The target was a VOC family protein from Pseudomonadota.

Target sequence: MMDPPKGLVNGIEQVCVVVNDLDQTIENFVEKAGIGPWAVYTYAPPDLTNMKVRGKEVAYGMRLALAWTGSFMWEVIQPLEGPSIYREFLDRYGEGMHHVLVRHTCDSMADAIAEFERRGCPPCMEGSYKGTNFAYVETDGPLKMILELVERPTYPGYRRPDPERWYPYAPEVPFT

Starting minibinder sequence: MSREATERARELLEKYAEELDPEVAEALRAAIEAGNASQYYMIFFMYGNADPEDMRELADEISR

Computed backbone of the complex, before any changes:
Amino acid sequence: MMDPPKGLVNGIEQVCVVVNDLDQTIENFVEKAGIGPWAVYTYAPPDLTNMKVRGKEVAYGMRLALAWTGSFMWEVIQPLEGPSIYREFLDRYGEGMHHVLVRHTCDSMADAIAEFERRGCPPCMEGSYKGTNFAYVETDGPLKMILELVERPTYPGYRRPDPERWYPYAPEVPFT
Amino acid sequence: MSREATERARELLEKYAEELDPEVAEALRAAIEAGNASQYYMIFFMYGNADPEDMRELADEISR
């Protein structure tokens, strides 16, 4: 055992699949599993910022969709132009489960990233979208899955960005 | 189980009521009254700006 037994990870918040066709995939989730409705977004420059792959500044984009069962989040990502670990995954393995978003016990995402790196799992991709910071740590060798970390805004008055659309229907939330 | 999560969600709605847009609060109230955990969690996540610890506790209660 290389590190003291600390609960660095204390929860799972999301599973993500990376796919070639987001629209078909969320349709399948609704039809085959009743998972929906889905909030659909396009993450790309200029709204997608601070992008790095293994420390190298890059520009990438993706379409993504989110849905919930209880407090658990489902994500579908279709990579767009540019280098990203989503693109790498599709090119090497095809469509499939890509990452798990985990809850960490550190005071900040930066501290969690540093601790994963100290444990031999450095960050492999980073980005920011309208106040939310995300990072992936290279855990796929030892853990057989990629872990994602996020840091969301907590300041008063912050609102999550509206999705470009919902599928198959908008939820009953008045301001969307 | 989900009853306890719904009570927790009601407590959070009360705590954050003055910070929420009235339309968001009404949607939360409706989802909470229906006991629809997916919906009230999604609404808090997307449109409420509850403290992360409160969201974590709600998530944990929903998962019990």

All structures and effects on binding described here were computed by a predictive model, and none was measured in the laboratory.

The first mutant combined Asp21 to Tyr, in a binder loop, with Ile62 to Phe, in helix 4, and was a far poorer predicted binder than the starting design. Asp21 had formed a salt bridge with target Arg159, while Ile62 had rested against target Gly70 and Ser71. The mutant could not be placed reliably, so lost charge and added bulk were both possible causes. The starting design remained the incumbent, the best design so far and the parent of the next mutant.

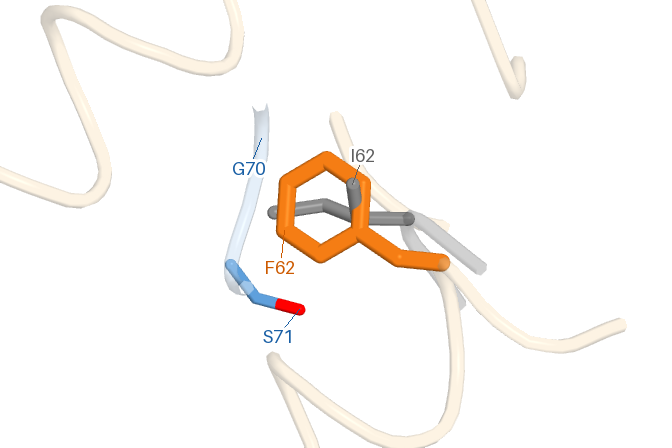
Ile62 to Phe beside target Gly70 and Ser71, with the old side chain in gray, the new one in orange and target residues in blue. The close-ups each come from a single predicted structure, whose polar contacts are dashed; the discussion ignores those that don't recur across predictions.

Ile43 to Val, in binder helix 3, was predicted to be harmless but brought no gain. The shorter side chain still reached target Val173, suggesting that the extra carbon was dispensable. Binder Phe45 and Asn49 lost some contacts without evident cost, and the incumbent was retained.

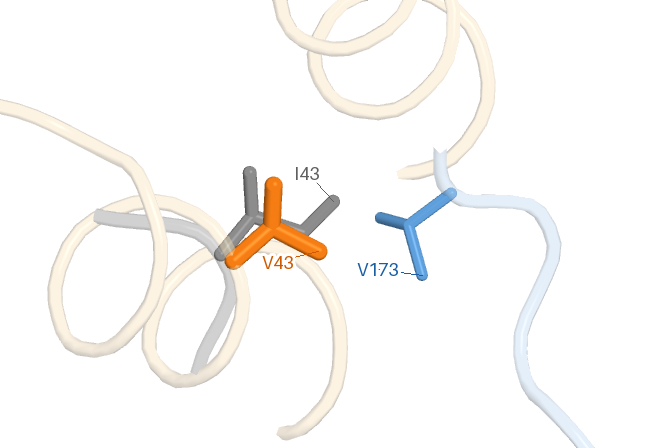
Ile43 to Val, shown with target Val173.

Changing binder Tyr41 to Phe, also in helix 3, left predicted affinity about the same and was not adopted. Either ring lay against target Trp68 and Ser71, so the hydroxyl appeared to contribute little.

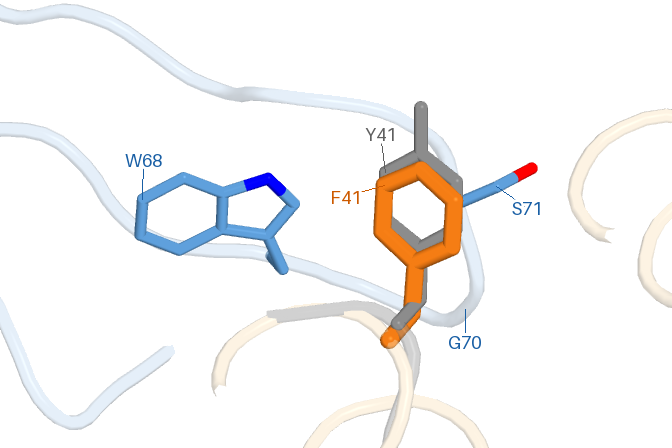
Binder Tyr41 to Phe, with target Trp68, Gly70 and Ser71.

Ile62 to Ser was expected to reduce affinity. Isoleucine had covered the target loop at Gly70 and Ser71, and no dependable arrangement emerged with serine. A glycine leaves its backbone exposed, and a small polar side chain was probably a poor cover for that surface.

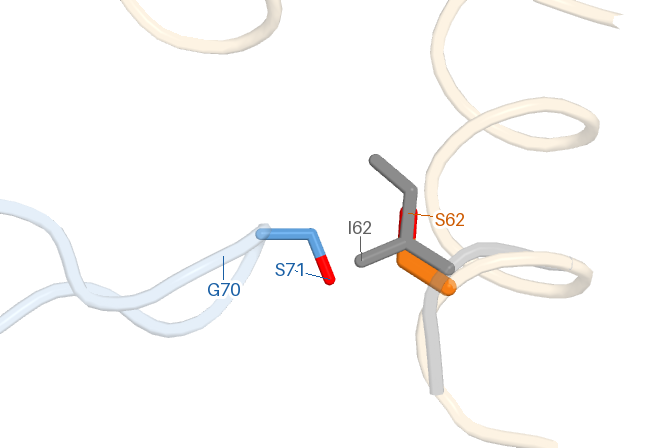
Ile62 to Ser beside target Gly70 and Ser71.

Ser38 to Gly, in binder helix 3, underperformed in silico. Serine had made a hydrogen bond to the backbone of target Gly70, whereas the mutant's position on the target was uncertain. Glycine has no hydroxyl and also tends to loosen helices, either of which could have mattered.

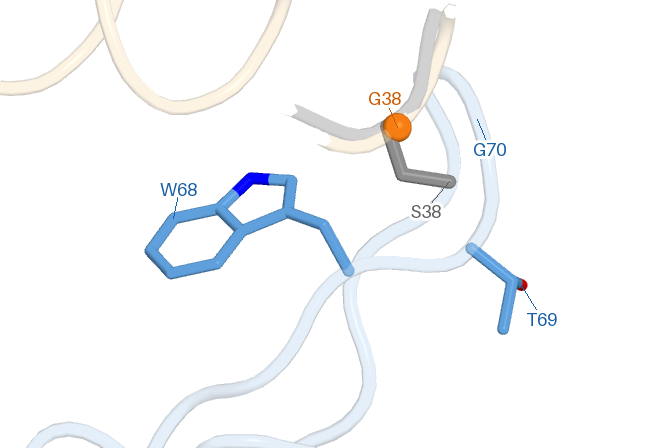
Ser38 to Gly, with target Trp68, Thr69 and Gly70.

Together, Met42 to Phe and Tyr47 to Phe in helix 3 were predicted to impair binding severely. Met42 had fitted against target Trp68, Trp166 and Pro171, and Tyr47 against target Val173 and Phe175. No trustworthy complex was obtained. A rigid ring may have failed to fit where flexible methionine did, although the two mutations were not separated.

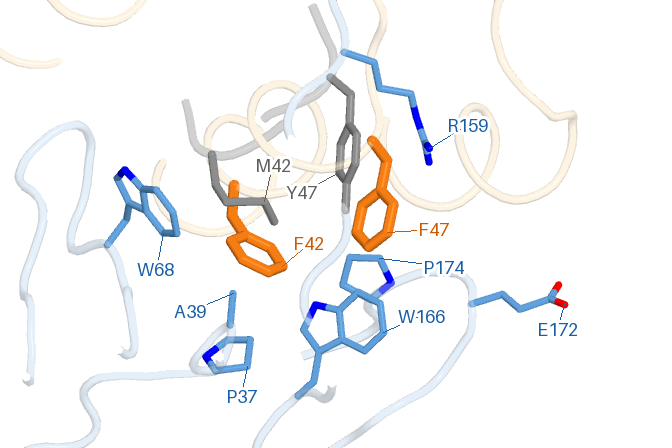
Met42 to Phe and Tyr47 to Phe amid target residues including Trp68, Arg159, Trp166 and Glu172.

Asp60 to Ser, in helix 4, was predicted to be neutral. It removed a salt bridge with target Arg103 and made no stable contact in return, and binder Ser63 lost its hydrogen bond to target Ser71. The ion pair was apparently worth little, as is common where water competes for charges. The incumbent kept Asp60.

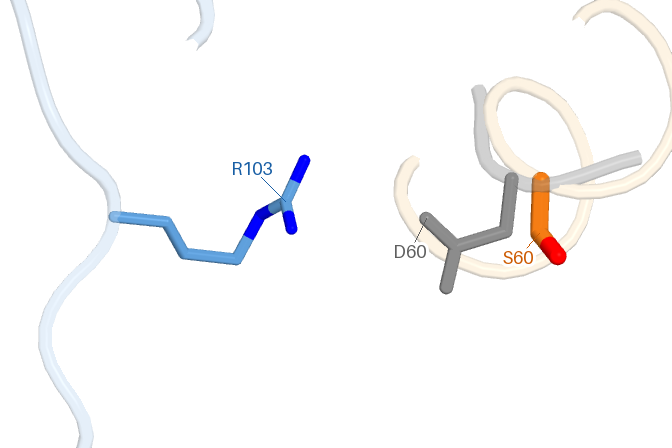
Asp60 to Ser, shown with target Arg103.

Ile62 to Met gave a poorer predicted binder. The packing against target Gly70 and Ser71 gave way to an unresolved binding mode. Because methionine is also nonpolar, the result suggested that the compact, branched shape of isoleucine mattered as well as its hydrophobicity.

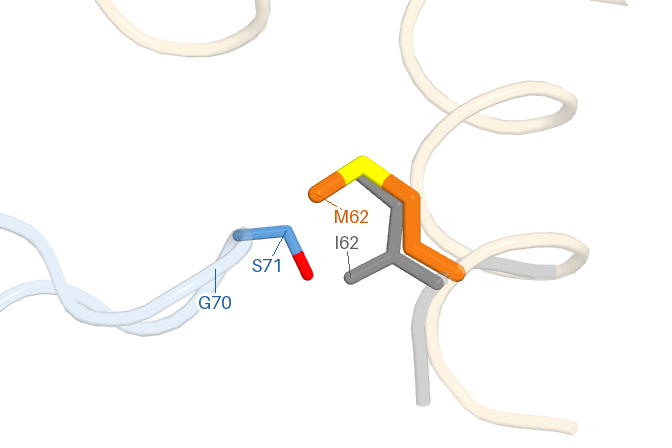
Ile62 to Met beside target Gly70 and Ser71.

A mutant carrying Phe45 to Ile in helix 3 and Ile62 to Trp in helix 4 underperformed badly in silico. Phe45 had contacted target Trp68, Met73 and Arg152, with its backbone hydrogen bonded to target Arg160. The mutant could not be positioned with confidence. Removing that ring and crowding the target's Gly70 loop with tryptophan were both plausible explanations.

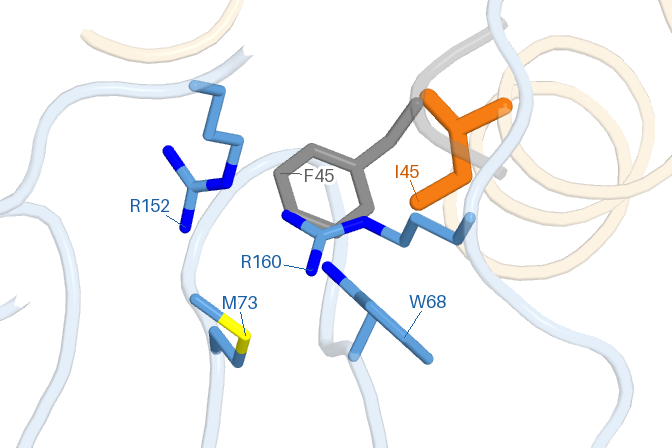
Phe45 to Ile, with target Trp68, Met73, Arg152 and Arg160.

Ala27 to Val, in helix 2, was expected to enhance affinity, and this mutant became the incumbent. Alanine had touched target Val173 and Pro174, whereas valine lay against target Glu172, perhaps filling the space beside this loop more fully. Several interactions disappeared, including the salt bridge from binder Asp21 to target Arg159 and a backbone hydrogen bond between binder Met46 and target Arg160. The contacts alone therefore did not explain the gain.

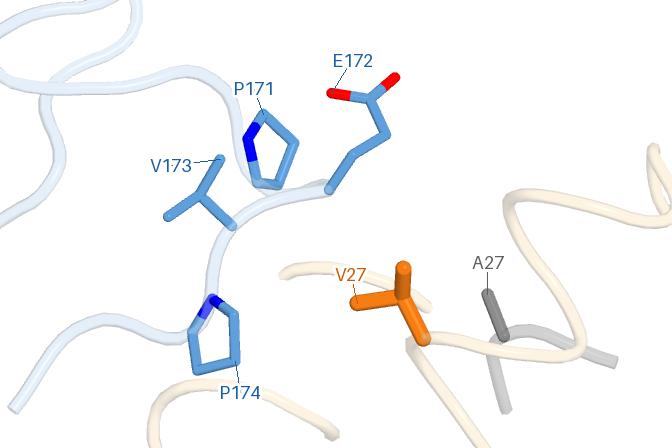
Ala27 to Val alongside target Pro171, Glu172, Val173 and Pro174.

On the Val27 background, Ile62 to Ser was again predicted to be harmful. Serine made no lasting contact with the target, and neighbouring binder residues Ala59 and Ser63 lost their hydrogen bonds to target Ser71. New packing by binder Gln39, Tyr41 and Ile43 did not compensate. Isoleucine thus seemed to hold the end of helix 4 against the target loop.

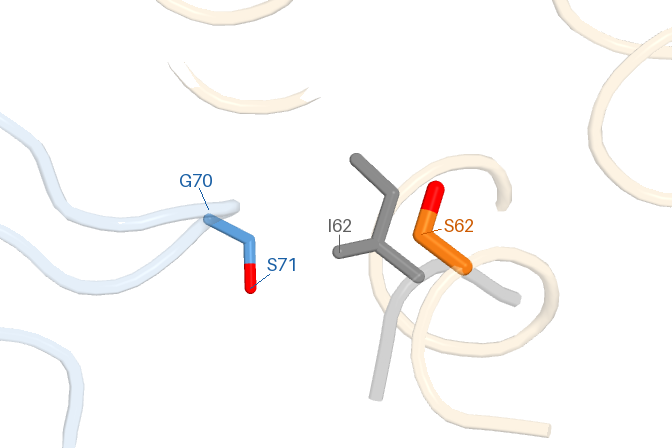
Ile62 to Ser, shown with target Gly70 and Ser71.

Pairing Ser38 to Gly with Pro52 to Glu, in helix 4, was expected to reduce affinity sharply. Ser38 had touched target Thr69 and bonded to the backbone of target Gly70, while Pro52 had leaned on target Thr154. Both replacements merely grazed these partners. Glycine had already been unfavorable alone in the starting design, but the share due to glutamate could not be established.

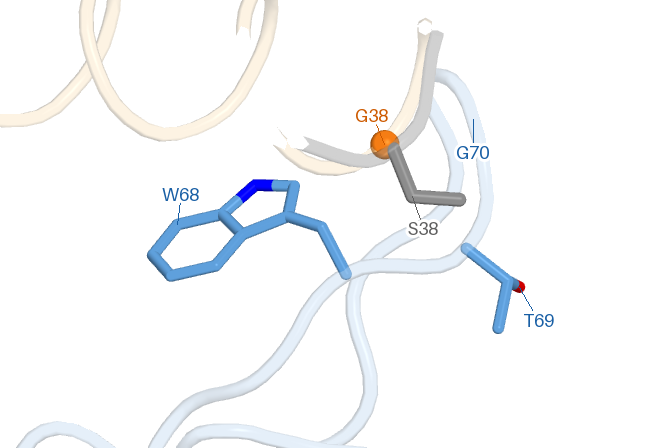
Ser38 to Gly beside target Trp68, Thr69 and Gly70.

Val27 to Arg produced a much poorer predicted binder. Valine's contact with target Glu172 might have suggested an opportunity for a salt bridge, but no reliable complex formed with arginine. Since alanine and valine were both accommodated, the site probably suited a small nonpolar group better than a long charged one.

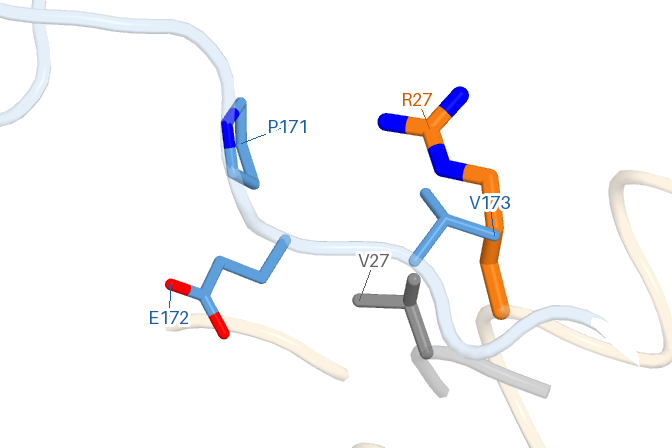
Val27 to Arg, with target Pro171, Glu172 and Val173.

Ile62 to Met, repeated with Val27 present, was predicted to impair binding greatly. The incumbent's contact with target Gly70 and Ser71 was replaced by no well-defined arrangement, reinforcing the inference that a flexible, unbranched chain could not stand in for isoleucine.

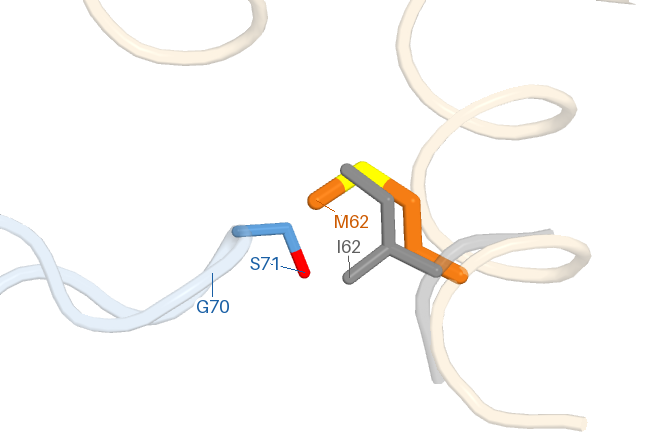
Ile62 to Met, shown with target Gly70 and Ser71.

The helix 3 mutations Met46 to Tyr and Tyr47 to Ala were jointly predicted to be very harmful. In the incumbent, Met46 met target Trp68 and Tyr47 lay along target Arg159. The mutant's contacts were too uncertain to interpret. Burial of a hydroxyl at position 46, loss of the ring at position 47, or both could have been responsible.

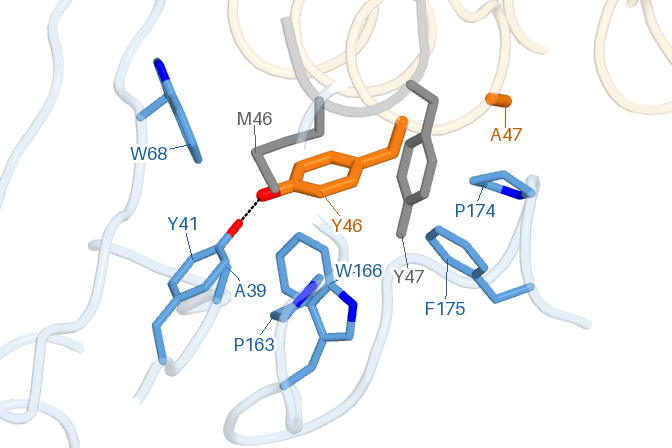
Met46 to Tyr and Tyr47 to Ala amid target residues including Trp68, Trp166, Pro174 and Phe175.

Tyr47 to Ser alone underperformed the incumbent in silico. Where tyrosine had rested on target Arg159, serine only brushed target Tyr158, Arg159 and Arg160. A hydroxyl on a short side chain apparently could not replace the reach and surface of the ring.

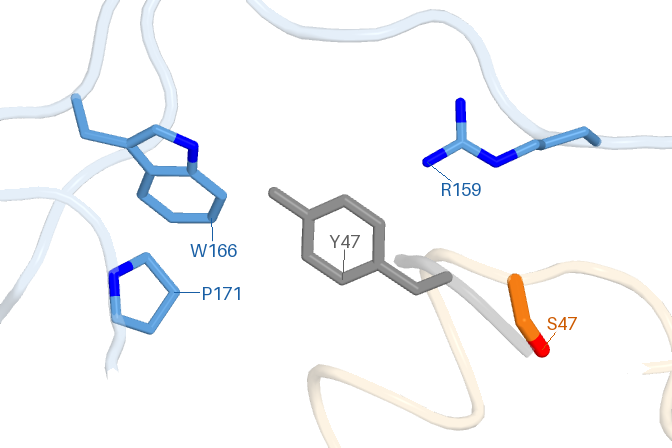
Tyr47 to Ser, with target Arg159, Trp166 and Pro171.

Asn36 to His, in a binder loop, combined with Arg56 to Glu, in helix 4, was expected to reduce affinity. Asn36 had no consistent partner, and histidine only skimmed target Pro174 and Phe175. Arg56 had lain against target Arg103 despite their like charges. Glutamate formed a salt bridge there but also approached target Glu13, possibly exchanging one repulsion for another. Neither mutation's effect was isolated.

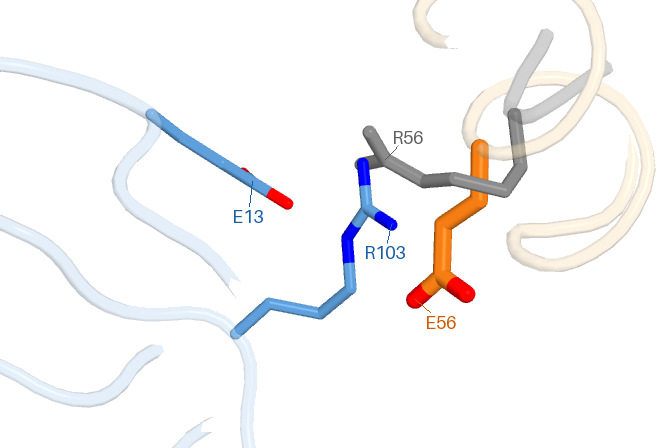
Arg56 to Glu, shown with target Glu13 and Arg103.

Met46 to Phe was predicted to improve binding and joined Val27 in the incumbent. Methionine had reached only target Trp68, whereas phenylalanine contacted the target's Ala39, Tyr41, Trp68 and Trp166. Its broad nonpolar ring probably filled this aromatic patch of strand residues better. Binder Gln39 gained contact with target Pro174 and binder Tyr47 a hydrogen bond to target Glu172, although binder Phe45 parted from target Arg152. The earlier result with tyrosine at position 46 was therefore unlikely to reflect a simple intolerance of rings.

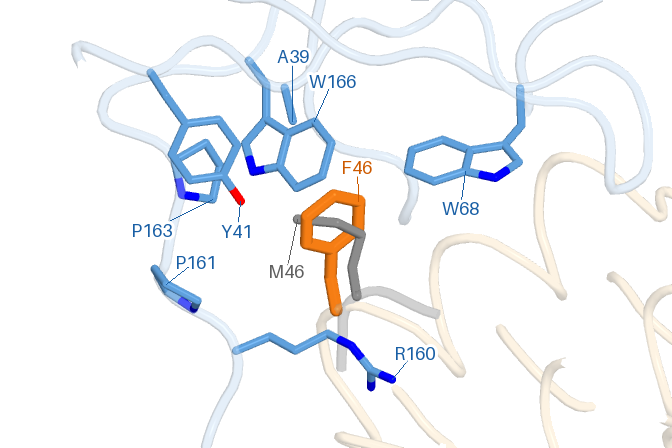
Met46 to Phe amid target residues including Ala39, Tyr41, Trp68 and Trp166.

Ser38 to Thr with Phe45 to Trp, both in helix 3, gave a better predicted binder, and both mutations were kept. Threonine preserved the hydrogen bond to the backbone of target Gly70 and traded one to the backbone of target Trp68 for packing against that residue. Tryptophan maintained the contacts with target Trp68 and Arg160 and recovered the one with target Arg152. The added methyl group and the larger ring, well suited to lying against arginine, could each have helped, but the gain could be assigned only to the pair.

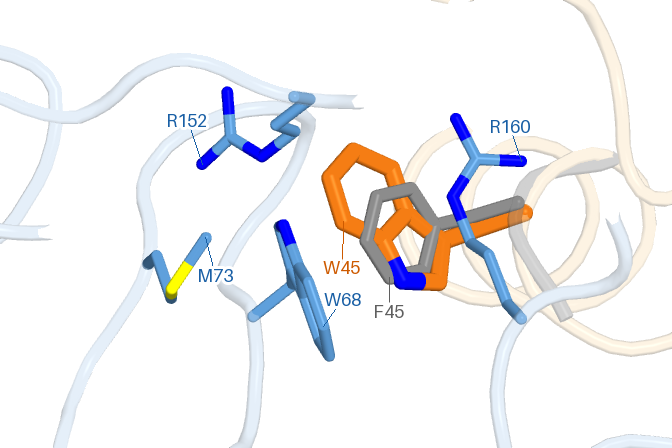
Phe45 to Trp, with target Trp68, Met73, Arg152 and Arg160.

This mutant was the best design overall. It carried Ala27 to Val, Ser38 to Thr, Phe45 to Trp and Met46 to Phe, far outperformed the starting design in silico, and had a confidently modelled interface.

Final sequence: MSREATERARELLEKYAEELDPEVAEVLRAAIEAGNATQYYMIFWFYGNADPEDMRELADEISR

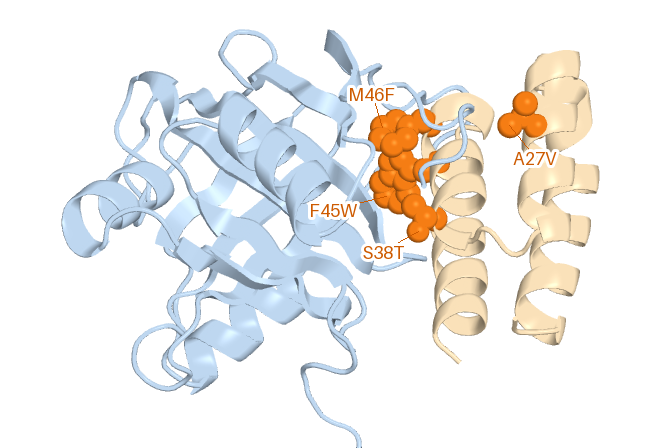
The final complex, with the target in pale blue, the binder in pale orange and side chains that differ from the start as orange spheres.

Taken together, the predictions favored a binder whose helix 3 surrounded target Trp68 with nonpolar and aromatic side chains. These comprised tyrosine or phenylalanine at binder position 41, methionine at 42, a large ring at 45 and phenylalanine at 46, with tyrosine at 47 reaching the adjacent target loops. They also favored a small hydroxyl-bearing residue at 38 to bond with the backbone of target Gly70, isoleucine at 62 to cover target Gly70 and Ser71, and valine at 27 beside target Glu172. Binder positions 43 and 60 tolerated valine and serine, respectively.

The predictions disfavored glycine at binder position 38, serine at 47, arginine at 27, and serine or methionine at 62, where aromatic replacements also fared poorly but were tested only alongside other mutations. No mutant that placed an opposite charge near a charged target residue improved on its parent. The modelled gains came instead with somewhat larger, mostly nonpolar side chains that appeared to fit the local shape of the target.